# Reading an antibody interface with a YCII-related domain-containing protein

Target, a YCII-related domain-containing protein: MFIVTLTYIRPVEEIDAHMEAHVAWLRRHYESSLFVASGRQVPRVGGVILARSGDRAALEAVLAEDPFAQHKLARIDIVEFTPSMTAPGAEALKSI

Starting antibody Fv: VH: EVQLVESGGGLVQPGGSLRLSCAASGFTFSDYEMNWVRQAPGKGLEWVSWIYPSINLKYYADSVKGRFTISRDNAKNSLSLQMNSLRDEDTAVYYCAREGGYETIEQLDVWGQGTTVTVSS VL: DIQMTQSPSSVSASVGDRVTITCRASQGIYTDLAWYQQKPGKAPKFLIYAASNLYSGVPSRFSGSGSGTDFTLTISSLQPEDFATYYCLQLDRLPYTFGGGTKVEIK

Folding the sequences together gives this model.
Amino acid sequence: MFIVTLTYIRPVEEIDAHMEAHVAWLRRHYESSLFVASGRQVPRVGGVILARSGDRAALEAVLAEDPFAQHKLARIDIVEFTPSMTAPGAEALKSI
Amino acid sequence: EVQLVESGGGLVQPGGSLRLSCAASGFTFSDYEMNWVRQAPGKGLEWVSWIYPSINLKYYADSVKGRFTISRDNAKNSLSLQMNSLRDEDTAVYYCAREGGYETIEQLDVWGQGTTVTVSS
Amino acid sequence: DIQMTQSPSSVSASVGDRVTITCRASQGIYTDLAWYQQKPGKAPKFLIYAASNLYSGVPSRFSGSGSGTDFTLTISSLQPEDFATYYCLQLDRLPYTFGGGTKVEIK
Repeated sequence: MFIVTLTYIRPVEEIDAHMEAHVAWLRRHYESSLFVASGRQVPRVGGVILARSGDRAALEAVLAEDPFAQHKLARIDIVEFTPSMTAPGAEALKSI
Repeated sequence: EVQLVESGGGLVQPGGSLRLSCAASGFTFSDYEMNWVRQAPGKGLEWVSWIYPSINLKYYADSVKGRFTISRDNAKNSLSLQMNSLRDEDTAVYYCAREGGYETIEQLDVWGQGTTVTVSS
Repeated sequence: DIQMTQSPSSVSASVGDRVTITCRASQGIYTDLAWYQQKPGKAPKFLIYAASNLYSGVPSRFSGSGSGTDFTLTISSLQPEDFATYYCLQLDRLPYTFGGGTKVEIK
């Protein structure tokens, strides 16, 4: 699985101005089943996207389409890990 | 001292290929976004391409998209531009330029001297 | 894409004159605008960042202003070394775009 961290580098009003386009981008990649979960960081300093295992280069191409990347609104970091332990009821994460 | 040095320019026929290189020194190359900018003879500056420092995010001007490929080797402190399917309008001086990271407010602050590409039959 | 309209395309001026150069963005870019100076056969030289901040070592006769869509570079008292071409660059969003340039010439 991939953990994608977005860290805001612009004021929140600029982030919010592009939020609708960013959410539209997220929806396209939920529809393709690339994205598993996403949300805002607490406190609100960025976002996190969990992406399905696969081709890192393909994920990077998808991230380049993000309006937040195009408008230079966030720093982007990627961590890949293999889920080897899960809580009961979350075993599907091991096969993603 | 912070320095960028371009190389690999030359004379090439339309439809040909060239690879430009930019050697970086005097700063932590892997922390900086990098750009290519070109200038046709007697014309203004045109931004060509941009590359992110830590992951493989790239952008291109529409005029070169699909023909040019930007890449970097952070271990060798080098930036590259692979130029394929060259056209007469690609004739220019090509500059590499450093862009400040997230922690700086400087823009394209350091430029190389440029390398000349001439596309002519 | 953001289109940058720079004017005038050239200006003839004398040493000591005030020179004003403008750039207009086709959409709002906040203050994400830089100014560059270029002399023939040389790489561009960085002057101003974030619309109004002088880069280190730039003479105080240079100033920038503006936000949103309308930006200006002013040279308060033109010096012999200031005869050059000036470019604005927007860095709000990719693709980055330059203005068409303004050539400042000796009258």

The site includes a target loop carrying I9 and R10, helical residues such as E14, E60, A64, Q70 and H71, the loop residue K72, and a strand running from R75 to I78. Antibody residues are marked heavy or light, and numbering is sequential along each chain.

All structures and outcomes here are computed, with each verdict resting on a predicted interface and no laboratory measurement. Each mutant is made from and compared with the working design, the best so far.

## 1. Heavy E33→D

Q: Heavy E33 in CDR-H1 forms a salt bridge with target K72. What does a shorter acid do here?

A: It is predicted to boost binding and enters the working design. Heavy D33 pairs with both target K72 and R75, while heavy Y52 gains a hydrogen bond to R75. The shorter side chain probably positions its charge to serve both basic residues.

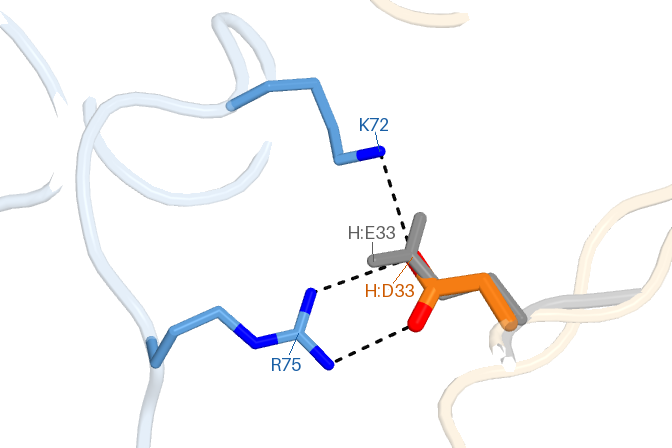
Heavy E33→D with target K72 and R75, showing the old side chain in gray, the new in orange and target residues in blue. Dashes in these pictures mark polar contacts in a single prediction; the text counts only contacts that most of the models share.

## 2. Heavy I55→V

Q: Heavy I55 in CDR-H2 rests against target I76 and I78. How does valine, one carbon smaller, compare?

A: Predicted affinity is far lower. The mutant has no reliable modelled placement, so its contacts are unknown. Isoleucine's extra reach may be needed to cover this hydrophobic part of the strand.

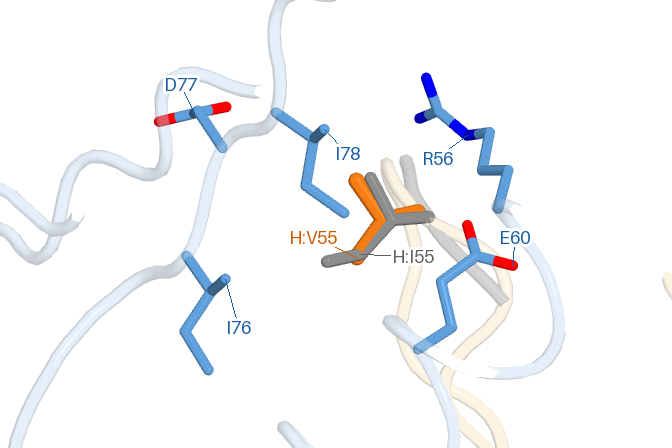
Heavy I55→V with target R56, E60, I76, D77 and I78.

## 3. Light Y30→L

Q: Light Y30 in CDR-L1 lies against target E14. What follows when leucine replaces the ring?

A: The mutant underperforms in silico. Leucine still touches target E14, but heavy Y102 loses target I9. Heavy Y52 and L57 gain packing with target I76, and light D32 and D92 no longer sit near E14's like charge. These mixed shifts offer no clear explanation, though the broad ring may cover E14 better.

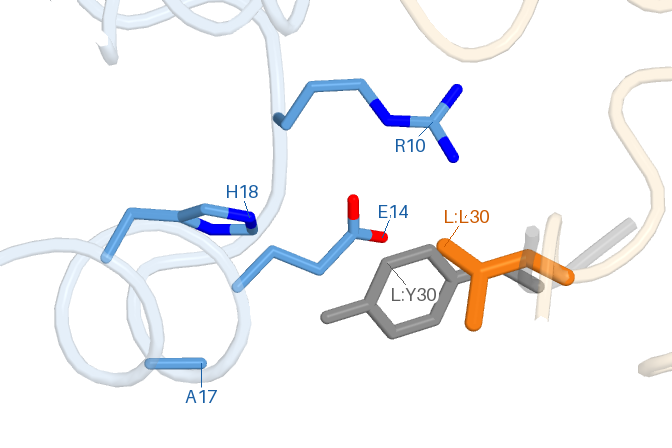
Light Y30→L with target R10, E14, A17 and H18.

## 4. Heavy E99→G

Q: Heavy E99 in CDR-H3 makes a salt bridge with target K72, as heavy D33 does. What is the effect of glycine?

A: The replacement is predicted to be severely damaging, and no dependable bound arrangement emerges. Target K72 seems to need both acids, although glycine could also loosen the loop.

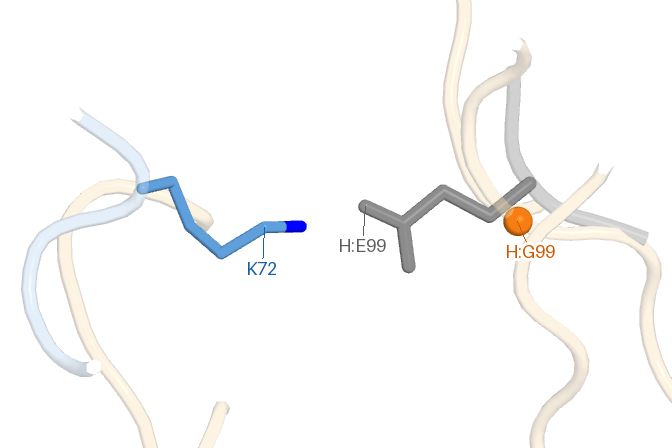
Heavy E99→G laid onto the earlier design's pose, with target K72.

## 5. Light R93→L

Q: Light R93 in CDR-L3 leans on target H71. How does an uncharged leucine fare?

A: This mutant is predicted to bind better and becomes the working design. Leucine contacts target Q70 as well as H71, and heavy Y52 gains packing with target I76. Arginine had no salt bridge here, so a compact nonpolar side chain plausibly fits without the cost of partly burying a charge.

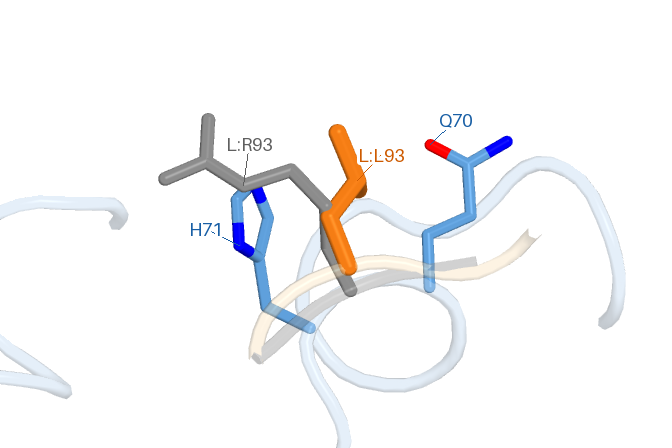
Light R93→L with target Q70 and H71.

## 6. Light L94→S

Q: Light L94 sits against target K72, and its backbone hydrogen-bonds to that of target Q70. What happens with a small, polar serine?

A: Serine is predicted to diminish binding sharply. The backbone bond survives, but the packing disappears. Leucine likely matters because it covers the hydrocarbon stem of target K72, complementing the acids at the charged tip.

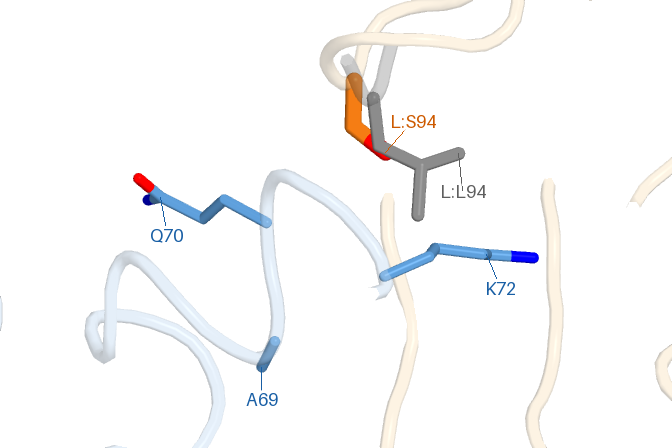
Light L94→S with target A69, Q70 and K72.

## 7. Light D92→Q

Q: In the working design, light D92 hydrogen-bonds to target H71. How does a longer, neutral amide compare?

A: Predicted affinity is lower. Glutamine only grazes target H18, Q70 and H71, and the hydrogen bond is gone. Aspartate's length or charge may hold this stretch of loop in a better position.

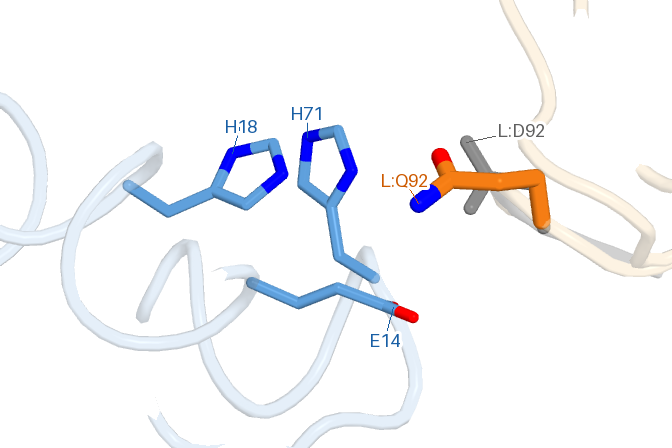
Light D92→Q with target E14, H18 and H71.

## 8. Heavy Y102→P

Q: Heavy Y102 in CDR-H3 contacts target I9 and R75. What does proline do in its place?

A: It is predicted to be tolerated, with about the same result, so the working design keeps tyrosine. Proline makes no lasting contact with the target, which suggests that tyrosine's packing contributes little overall.

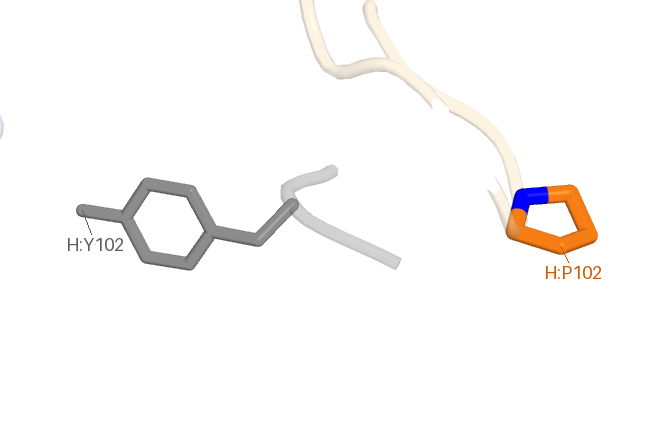
Heavy Y102→P, with the old binder laid onto the new pose and no target residue near enough to draw.

## 9. Heavy N56→Y

Q: Heavy N56 in CDR-H2 hydrogen-bonds to target E60 through its own backbone. Does switching the side chain to tyrosine matter?

A: The mutant is predicted to bind far worse. Tyrosine merely brushes target E60, without the hydrogen bond. Asparagine often supports tight turns, so it may set the loop shape that presents the backbone to the target.

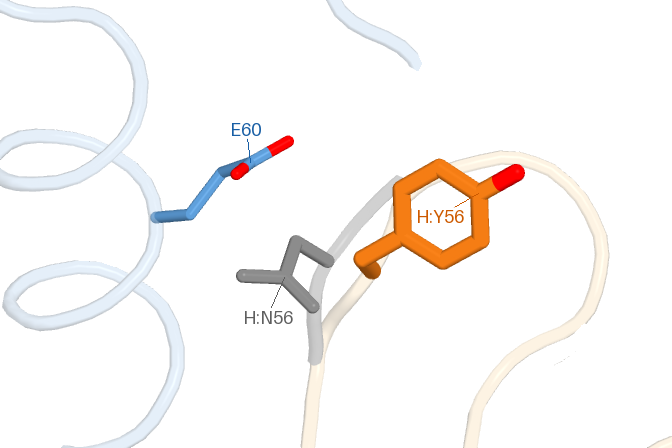
Heavy N56→Y with target E60.

## 10. Heavy L57→R + heavy Y59→L

Q: Heavy L57 touches target L63 and A64. Heavy Y59 lies against target A64 and Q70 and hydrogen-bonds to the A64 backbone. What comes of replacing both?

A: Together they are predicted to be strongly damaging. Arginine only skims target A64, A69 and I76, and leucine finds no consistent partner, although heavy Y102 gains a hydrogen bond to target D77. Losing the grip around A64 is the likely cause, but neither replacement can be singled out.

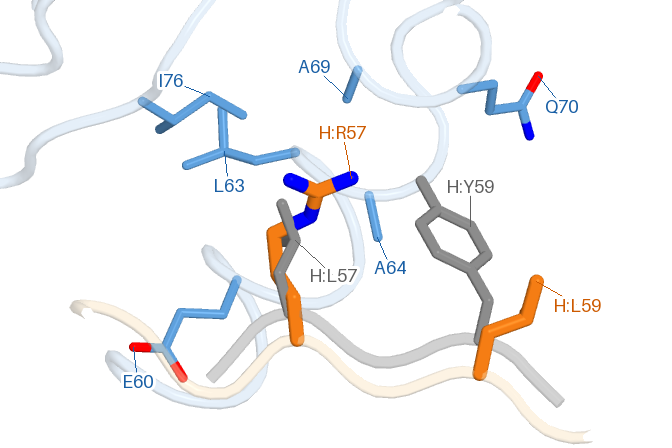
Heavy L57→R + heavy Y59→L with target E60, L63, A64, A69, Q70 and I76.

## 11. Light D32→Y

Q: Light D32 in CDR-L1 forms a salt bridge with target R10 and sits near the like charge of target E14. How does tyrosine change the balance?

A: It is predicted to be advantageous and joins the working design. The ring lies against target R10 and E14 and hydrogen-bonds to E14. Target R10 gains a salt bridge with light D92 and a hydrogen bond with the light L91 backbone. Relieving repulsion while giving R10 new partners probably outweighs the packing lost between heavy W50 and target K72, and between heavy Y102 and target R75.

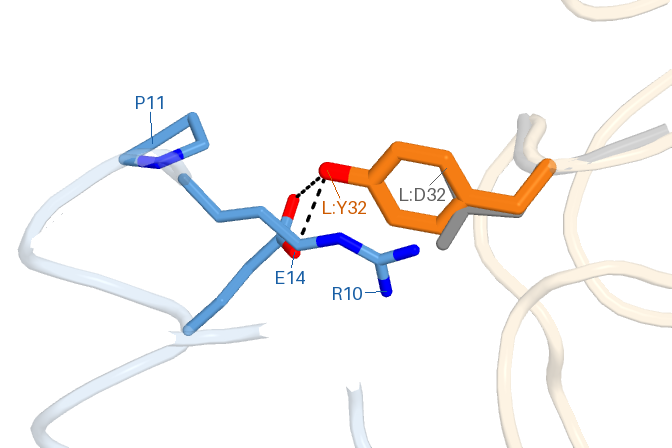
Light D32→Y with target R10, P11 and E14.

## 12. Heavy G101→E + heavy Q107→G

Q: Neither heavy G101 nor heavy Q107, both in CDR-H3, touches the target consistently. What happens when they change together?

A: The pair outperforms the working design in silico and is carried forward. Neither new residue makes a lasting target contact. Heavy W50 regains target K72 and heavy Y102 picks up target I9, while heavy L57 loses target E60. An indirect effect on loop shape is possible, but the contacts do not settle the cause or which replacement matters.

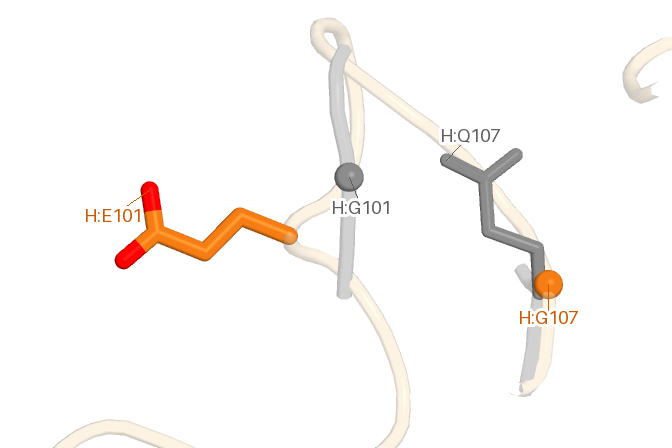
Heavy G101→E + heavy Q107→G, with the old binder laid onto the new pose and no target residue near enough to draw.

## 13. Heavy Y102→W

Q: Heavy Y102 now rests on target I9. What does a larger ring do?

A: Predicted affinity is essentially unchanged, and tyrosine stays. Tryptophan touches target I9, as heavy E103 now does too. Target R10 trades its hydrogen bond with the light L91 backbone for one with light Y32. The extra aromatic surface apparently adds little.

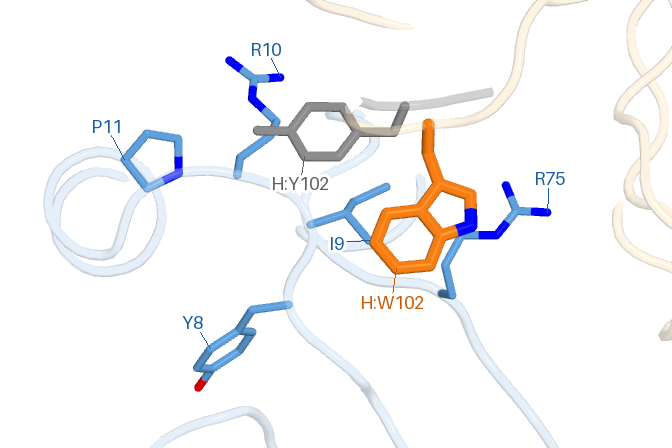
Heavy Y102→W with target Y8, I9, R10, P11 and R75.

## 14. Heavy Y102→P

Q: Heavy Y102, against target I9, now sits in a loop containing heavy E101 and G107. How does proline fare in this setting?

A: It again performs about level in silico and is not adopted. This time proline contacts target I9 and R75, and heavy E103 also reaches I9. Similar outcomes with and without proline's contacts suggest a permissive position.

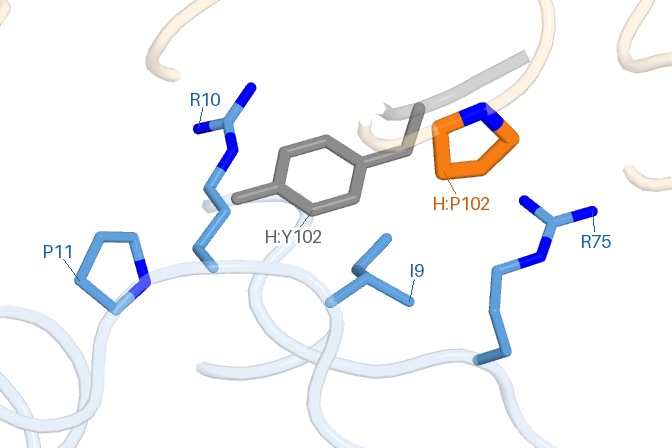
Heavy Y102→P with target I9, R10, P11 and R75.

## 15. Heavy Y102→M + light L93→D

Q: Heavy Y102 touches target I9, while light L93 lies against target Q70 and H71. What is the result of pairing methionine and aspartate at these positions?

A: The combination is predicted to diminish binding greatly. Methionine keeps target I9, while aspartate touches and hydrogen-bonds to target H71 but leaves Q70. Heavy W50 loses target K72, and the light D92 backbone loses its bond to H71. Given the tolerance at heavy 102 and the preference for leucine over arginine at light 93, the new charge is the likelier cause, though no mutant isolates it.

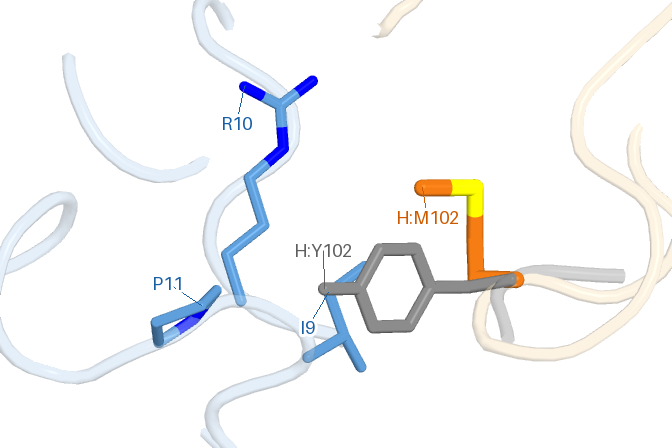
Heavy Y102→M with target I9, R10 and P11.

## What this target wants

The best design overall: VH: EVQLVESGGGLVQPGGSLRLSCAASGFTFSDYDMNWVRQAPGKGLEWVSWIYPSINLKYYADSVKGRFTISRDNAKNSLSLQMNSLRDEDTAVYYCAREGEYETIEGLDVWGQGTTVTVSS VL: DIQMTQSPSSVSASVGDRVTITCRASQGIYTYLAWYQQKPGKAPKFLIYAASNLYSGVPSRFSGSGSGTDFTLTISSLQPEDFATYYCLQLDLLPYTFGGGTKVEIK

It carries heavy E33→D + heavy G101→E + heavy Q107→G + light D32→Y + light R93→L. It is predicted to bind far better than the start, with a confidently modelled interface.

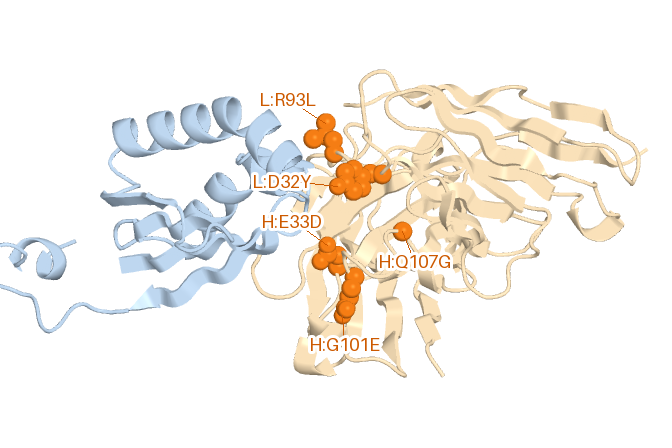
The whole final complex, with the target pale blue, the binder pale orange and side chains that differ from the start as orange spheres.

The predictions favor surrounding target K72 with both charge and packing. Heavy D33 and E99 supply acids, with D33 also reaching target R75. Light Y96 adds a hydrogen bond, and heavy W50 and light L94 provide nonpolar cover.

In CDR-H2, they favor heavy I55 against target I76 and I78, heavy N56 beside target E60, and the heavy L57 and Y59 pair around target A64. Heavy Y52, never varied, hydrogen-bonds to the target strand.

On the light chain, they favor tyrosines at 30 and 32 near target E14, a short acid at 92 by target R10 and H71, and leucine at 93 against target Q70 and H71. Heavy 102 accepts tyrosine, tryptophan or proline, while heavy E101 and G107 are supported only as a pair.

The predictions argue against shrinking heavy I55 or light L94, removing the heavy E99 side chain, or putting a bulky ring at heavy 56. An acid at light 32 and a charge at light 93 are probably also best avoided.